# Nanobody variants against an archaeal HhH-GPD domain-containing protein

Target, an HhH-GPD domain-containing protein from Archaea: MVEKYNGDLNKILNLPYDEAKGKLTTIKGIGPKTADVLLMAIKGEQVLPIDVHIFRIMRRLGIANEKDNYETLRAKLESEIPPAQRTKTHLILIEFGRQICREQNPKCEECPIKGYCKVRRDDMQTLSTFTSSHRL

Starting nanobody, numbered sequentially along the chain: EVQLVESGGGLVQPGGSLRLSCTASGMIDNIILMGWYRQAPGNQRELAATILNNGLTSYADSVKGRFTISRDKNTVYLQMNSLKPEDTAVYYCHLFAFDDGGGLRSYWGQGTQVTVSS

Computed backbone of the complex, before any changes:
């Protein structure tokens, strides 16, 4: 089961972030997102894992485009968010995605940043509507 | 909804043993890790032990060799041997998983008290 590492993750987790992530992703069932979650949760790495909620939010806001993948979006967000705030921001964004910017039936009327949102709804003309609100 | 139910805490003498258990109620298909954090009065919560879905483990240096984490389906156990007064803390069960939609979820138990005292 865990033959490669004698069942002990500390040999990997004590490595510098890039090296630890590289080795984690060689383990069956551990992709880049899972590796970042492990590093954040176990070692307290100041990484900002991107889950489905965060990806959806960033696409709706226009921050993520069609060429972005997990790694490019994570790097974009980390370039704007100081290391000490990344874990908190990760948790806040996930909860925002669950409570307000939901996959189905988003609560756009309650959204504190709706004036910055470029989402296209079924019959909406999005830019003229958002510019009329002129603030978050 | 997922709930974590902890049991097994209590009062024990130095050198004694306790076994904690934590069961996740509800459907959890994509568990990333389960584990135990602990928090002594006046201190920050710290990770004591964790186990991945594939069986790999990680222990804090302060408990390595004395604590053993194990998992049977949706129940995680912490066997605590050679207990010391420094192990006195509230022990919290923790679970990290992907839900059915691919979203990350973190779950915490309410905590169980372990007291090591003569």
């Amino acid at each position: 089961m865990v033959e490669k590492y004698n069942g002990d993750l500390n040999k990997i987790l004590n490595l510098p972030y890039d090296e630890a992530k590289g080795k984690l992703t060689t383990i069956k069932g551990i992709g880049p997102k899972t590796a970042d979650v492990l590093l954040m949760a176990i070692k307290g790495e100041q990484v900002l894992p991107i889950d489905v909620h965060i990806f959806r939010i960033m696409r709706r806001l226009g921050i993520a485009n069609e060429k972005d993948n997990y790694e490019t979006l994570r790097a974009k967000l980390e370039s704007e968010i100081p290391p000490a705030q990344r874990t908190k921001t990760h948790l806040i964004l996930i909860e925002f995605g669950r409570q307000i910017c939901r996959e189905q039936n988003p609560k756009c009327e309650e959204c504190p940043i709706k004036g910055y949102c470029k989402v296209r709804r079924d019959d909406m003309q999005t830019l003229s509507t958002f510019t009329s609100s002129h603030r978050l | 909804e997922v709930q974590l139910v902890e049991s097994g805490g209590g009062l024990v003498q130095p050198g004694g043993s306790l076994r904690l258990s934590c069961t996740a109620s509800g459907m959890i298909d994509n568990i990333i890790l389960m584990g135990w954090y602990r928090q002594a009065p006046g201190n920050q919560r710290e990770l004591a032990a964790t186990i991945l879905n594939n069986g790999l483990t990680s222990y804090a240096d302060s408990v390595k060799g004395r604590f053993t984490i194990s998992r049977d389906k949706n129940t995680v156990y912490l066997q605590m041997n050679s207990l010391k007064p420094e192990d006195t803390a509230v022990y919290y069960c923790h679970l990290f998983a992907f839900d059915d939609g691919g979203g990350l979820r973190s779950y915490w138990g309410q905590g169980t008290q372990v007291t090591v005292s003569s």

All structures and effects on binding below came from computation and are plausible estimates, not measurements.

## 1. S106R

Ser106, in the nanobody's CDR3, had no consistent contact with the target. With arginine in its place, the variant was predicted to bind better and became the parent. Arg106 made no lasting contact either, so the modelled interface did not explain the gain.

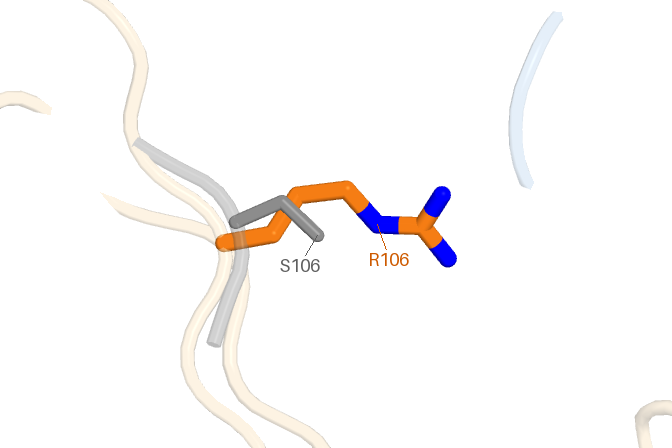
The S106R swap, with no target residue near enough to draw; in all close-ups the old side chain is gray, the new one orange and target residues blue. Only one of the repeated predictions is pictured each time, with dashes for its possible hydrogen bonds; the text follows the consensus of the predictions, so the two can differ.

## 2. N54Y

Asn54 in CDR2 only grazed the target's Val2 and Ile27. Changing it to tyrosine made predicted affinity fall sharply, and the parent was kept. The variant could not be placed reliably on the target, so its contacts were unknown. A large aromatic ring may not have fitted where a small amide sat at the edge of the interface.

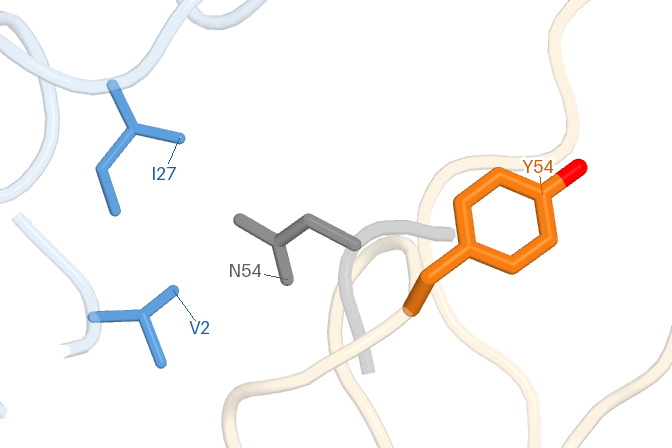
The N54Y swap beside target residues Val2 and Ile27.

## 3. T50S

Thr50 in CDR2 rested against the target's Ile42. The serine variant, shorter by a methyl group, ranked worse and was dropped.

Ser50 left Ile42 and only brushed target Leu9. Nearby, the nanobody's Ile32 lost Val37 and Leu38, and its Leu33 moved from Ile42 to Leu38. New contacts from binder Leu52 to Ile30 and from binder Asn54 to Ile27 apparently did not compensate. The threonine methyl probably filled a small space against Ile42 and helped keep CDR1 seated.

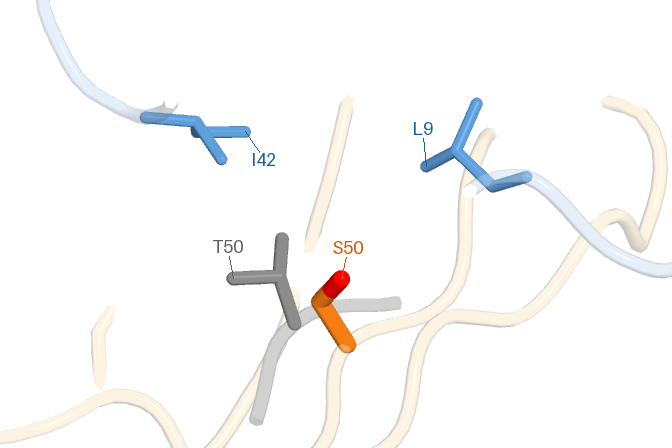
The T50S swap with target residues Leu9 and Ile42.

## 4. L104V

Leu104 in CDR3 lay against the target's Val37, Asp51 and Ile94, while its backbone formed hydrogen bonds with Asp51 and Arg98. The swap to valine was computed to be unfavorable, leaving the parent unchanged.

Val104 kept both backbone bonds and still touched Val37 and Asp51, but it no longer reached Ile94. The backbone of binder Gly102 gained a hydrogen bond to target Lys33. Valine is one carbon shorter and branches closer to the backbone, so it likely filled this site less well.

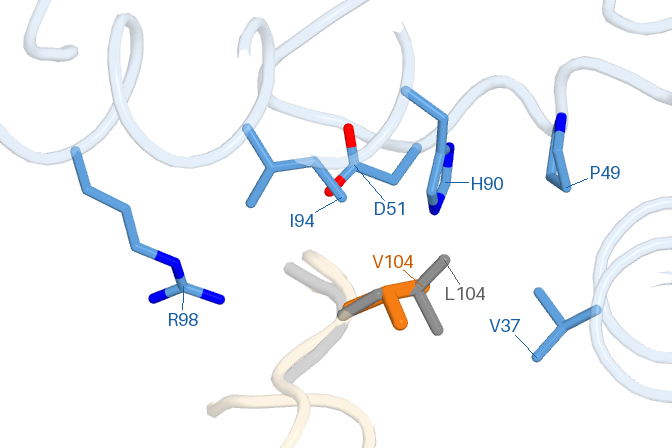
The L104V swap among target residues including Val37, Asp51, Ile94 and Arg98.

## 5. L56V

Leu56 in CDR2 was nestled against Val2, Gly7 and Leu9, near the target's N-terminus. Valine here was predicted to destabilize the complex severely and was not carried forward. No dependable binding pose emerged, so there were no new contacts to inspect. The site may have depended on leucine's particular length and shape, since valine is also nonpolar.

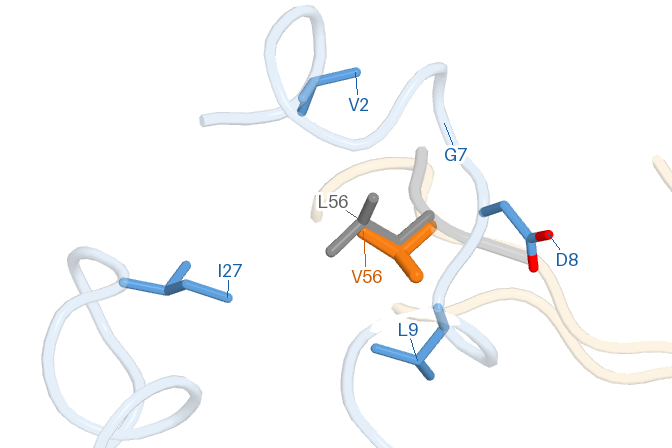
The L56V variant laid onto the parent's pose, with target residues including Val2, Gly7 and Leu9.

## 6. L33Y

Leu33 in CDR1 touched the target's Ile42. Predicted affinity rose when it became tyrosine, making S106R + L33Y the new parent.

Tyr33 contacted Ala41 as well as Ile42, and in CDR3 the nanobody's Arg106 now lay against target Leu91. The broad ring probably covered more of the nonpolar helix surface than leucine had. No hydrogen bond to the target appeared for its hydroxyl, which pointed to packing as the source of the gain.

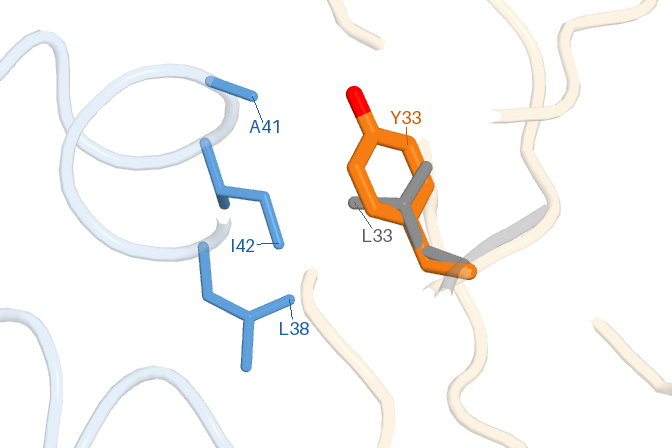
The L33Y swap next to target residues Leu38, Ala41 and Ile42.

## 7. F96Y

Phe96 in CDR3 sat against the target's Val37, Met40 and Ala41. Tyrosine, which adds a hydroxyl to the same ring, was predicted to stabilize the complex. The parent became S106R + L33Y + F96Y.

Tyr96 kept Val37, gave up Met40 and Ala41, and formed a hydrogen bond with target His90. CDR1 also adjusted: Ile32 gained target Thr34, and Tyr33 exchanged Ile42 for Leu38. Giving His90 a polar partner may have been the benefit, although the CDR1 repacking could have contributed.

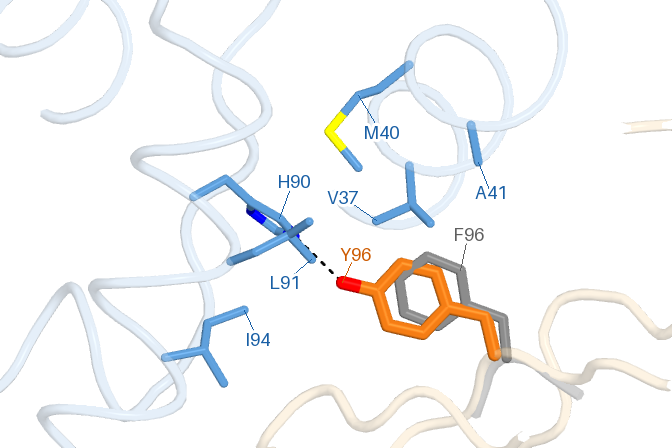
The F96Y swap with target residues including Val37, Met40, Ala41 and His90.

## 8. T57R

Thr57 in CDR2 made backbone-to-backbone hydrogen bonds with the target's Gly7 and Leu9, and its side chain also bonded to the Gly7 backbone. With arginine there, the variant ranked about level with the parent, which stayed in place.

Arg57 preserved the backbone pairing but lacked the side-chain bond, and the salt bridge from framework Lys64 to target Asp8 disappeared. The position seemed to work mainly through its backbone, which could explain why such a different side chain was tolerated.

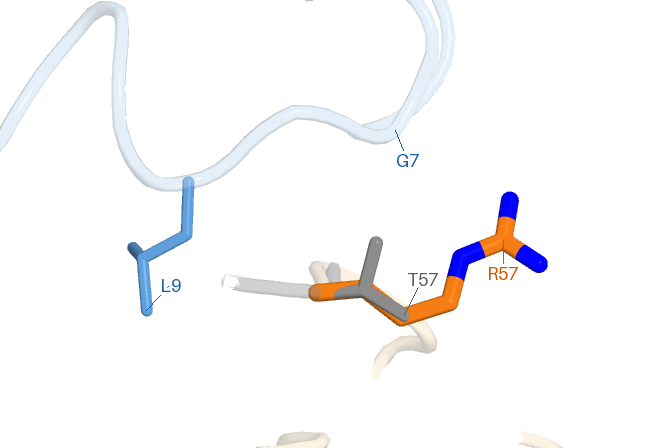
The T57R swap alongside target residues Gly7 and Leu9.

## 9. L104Y

The nanobody's Leu104, in contact with target Val37, Asp51 and Ile94 and bonded through its backbone to Asp51 and Arg98, was next replaced with tyrosine. This variant was predicted to bind much worse and was set aside.

Tyr104 retained the backbone bonds and the contacts with Val37 and Asp51, but it touched Lys33 instead of Ile94. Binder Phe98 lost its own contact with Lys33. The ring was probably too large for leucine's space and intruded on its neighbor's. Together with valine, this suggested a site that suited a medium-sized aliphatic side chain.

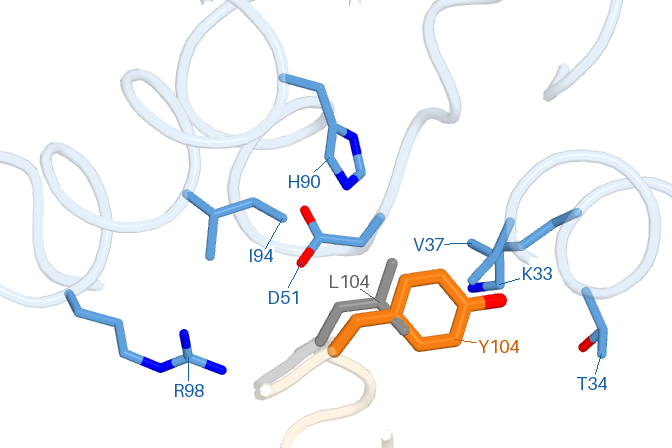
The L104Y swap among target residues including Lys33, Val37, Asp51 and Ile94.

## 10. L56T

Threonine was tried in place of CDR2's Leu56, which covered the target's Val2, Gly7 and Leu9. Predicted affinity fell, and the parent remained.

Thr56 held on to Gly7 and Leu9 but not Val2, and binder Asn54 lost Val2 as well. The shorter side chain likely could not span the whole patch. Threonine is shaped like valine and is more polar, yet its predicted penalty was milder. The contacts did not explain that difference, and the two swaps had different parents.

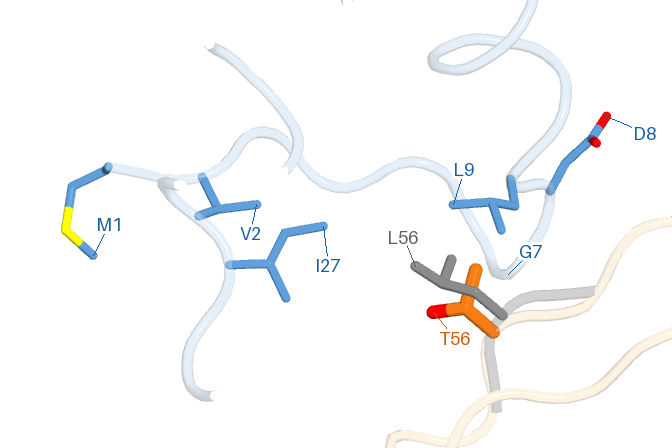
The L56T swap with target residues including Val2, Gly7 and Leu9.

## 11. L56H

The same Leu56, bridging target Val2, Gly7 and Leu9, was then changed to histidine. The swap was computed to be strongly unfavorable and was not kept.

His56 touched Gly7 and Leu9 and picked up target Tyr5, but both it and binder Asn54 were out of contact with Val2. A flat, polar ring was presumably a poor substitute for leucine's branched nonpolar tip. All three replacements were consistent with a close fit between leucine and this patch.

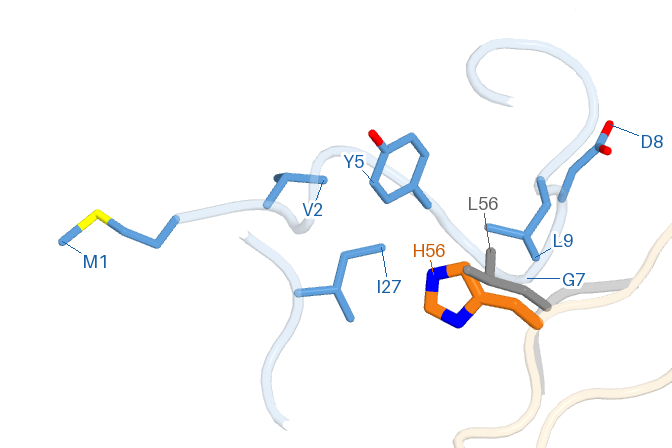
The L56H swap with target residues including Val2, Tyr5, Gly7 and Leu9.

## 12. Y96S

Tyr96 in CDR3 leaned on the target's Val37 and hydrogen-bonded to His90. Cutting it back to serine left predicted affinity essentially unchanged, so the parent kept its tyrosine.

Ser96 had no persistent target contact, while binder Ile32 lost Thr34 and binder Leu104 lost Val37. However, the nanobody's Arg106 took over the hydrogen bond to His90, and its Gly102 paired backbone to backbone with target Val52. These bonds may have offset the lost packing. Both the tyrosine and serine variants gave His90 a partner, which phenylalanine had not, so that bond may have mattered more than the ring.

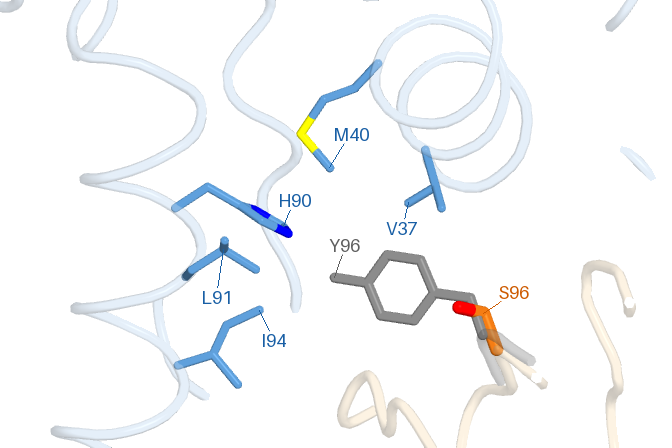
The Y96S swap near target residues including Val37, Met40 and His90.

## 13. T50R

Thr50, the CDR2 residue lying against the target's Ile42, was swapped for arginine. The variant ranked far worse, and threonine was retained.

Arg50 still touched Ile42, but its surroundings shifted. Framework Leu47 lost Ile42, binder Tyr33 moved from Ala41 to Ile42, and binder Ile32 lost Thr34, while binder Tyr96 gained Ala41. A long, charged side chain with no salt bridge to the target probably crowded this nonpolar spot. With serine apparently too small, threonine looked well matched to the space.

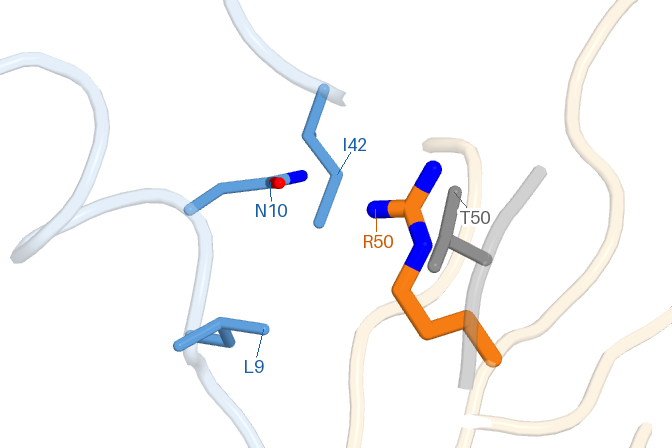
The T50R swap with target residues Leu9, Asn10 and Ile42.

## 14. R105G

Arg105 in CDR3 lay against the target's Arg98, bringing two positive charges close together. Replacing it with glycine was computed to be about neutral, and the parent was unchanged.

Gly105 made only a glancing contact with Arg98. Framework Tyr37 formed a hydrogen bond to the backbone of target Ala41, binder Tyr96 gained Met40 and Ala41, and binder Leu104 lost Ile94. Relief from charge repulsion may have been cancelled by lost packing and a more flexible loop. The result also suggested that losing Ile94 was not, by itself, the full explanation for the earlier penalties at position 104.

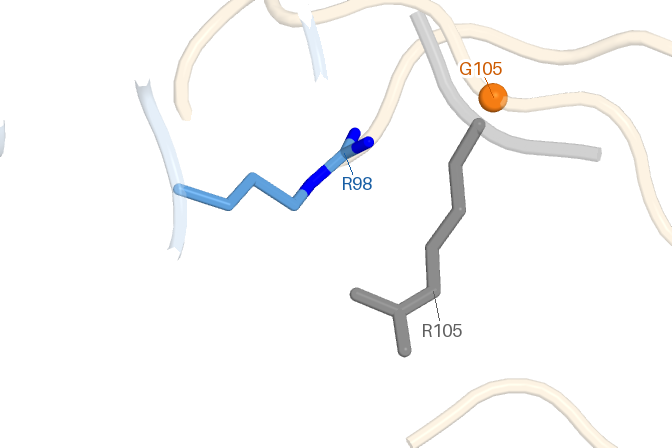
The R105G swap beside target residue Arg98.

## 15. I32E

Ile32 in CDR1 pressed against Thr34, Val37 and Leu38 on a target helix. With glutamate there, the nanobody was predicted to bind far worse, and the swap was discarded.

Glu32 touched Thr34 and hydrogen-bonded to it, but abandoned Val37 and Leu38. Binder Tyr96 lost its bond to His90 and binder Asn54 lost Val2, although Tyr96 gained Ala41 and binder Leu56 gained Ile27. A carboxylate is costly to strip of water, and the new hydrogen bond probably could not repay that cost and the lost hydrophobic packing.

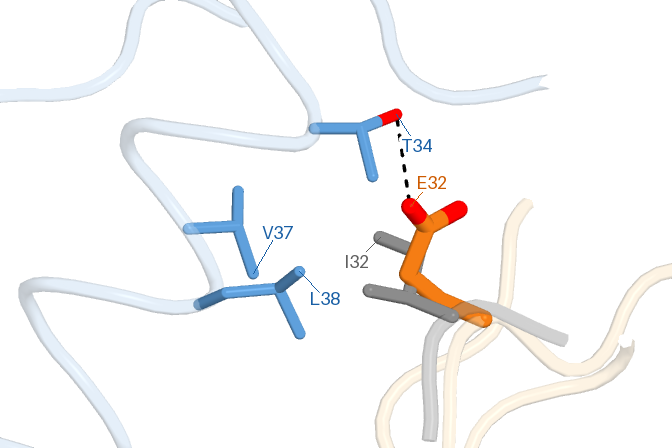
The I32E swap against target residues Thr34, Val37 and Leu38.

## Final design

The best design overall was S106R + L33Y + F96Y. It ranked far better than the starting nanobody, and its interface was predicted with confidence.

Final sequence: EVQLVESGGGLVQPGGSLRLSCTASGMIDNIIYMGWYRQAPGNQRELAATILNNGLTSYADSVKGRFTISRDKNTVYLQMNSLKPEDTAVYYCHLYAFDDGGGLRRYWGQGTQVTVSS

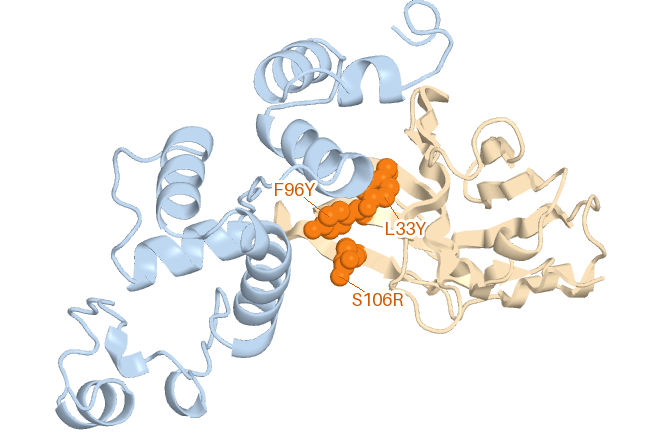
The whole final complex, with the target in pale blue, the nanobody in pale orange and the side chains that differ from the start as orange spheres.

## What the predictions favored

The predictions favored close-fitting, largely nonpolar cover over the target's helical surface from Thr34 to Ile42. In the nanobody, that meant hydrophobic Ile32 on Val37 and Leu38, the broad ring of Tyr33 over Leu38 and Ala41, and compact Thr50 on Ile42. Leucine was preferred at two further binder positions: 56, against target Val2, Gly7 and Leu9, and 104, against target Val37, Asp51 and Ile94.

Among polar contacts, a hydrogen-bond partner for target His90 appeared useful, whether binder Tyr96 or Arg106 supplied it. Backbone bonds ran from binder position 57 to Gly7 and Leu9, and from position 104 to Asp51 and Arg98. Binder Asp99 formed a salt bridge with target Arg98, though its value was not tested. Arginine was favored over serine at binder position 106, while positions 57, 96 and 105 each tolerated a very different side chain.

The changes to avoid, by these predictions, were charge at binder positions 32 and 50, a bulky ring at 54 or 104, histidine at 56, and shorter side chains at 50, 56 or 104.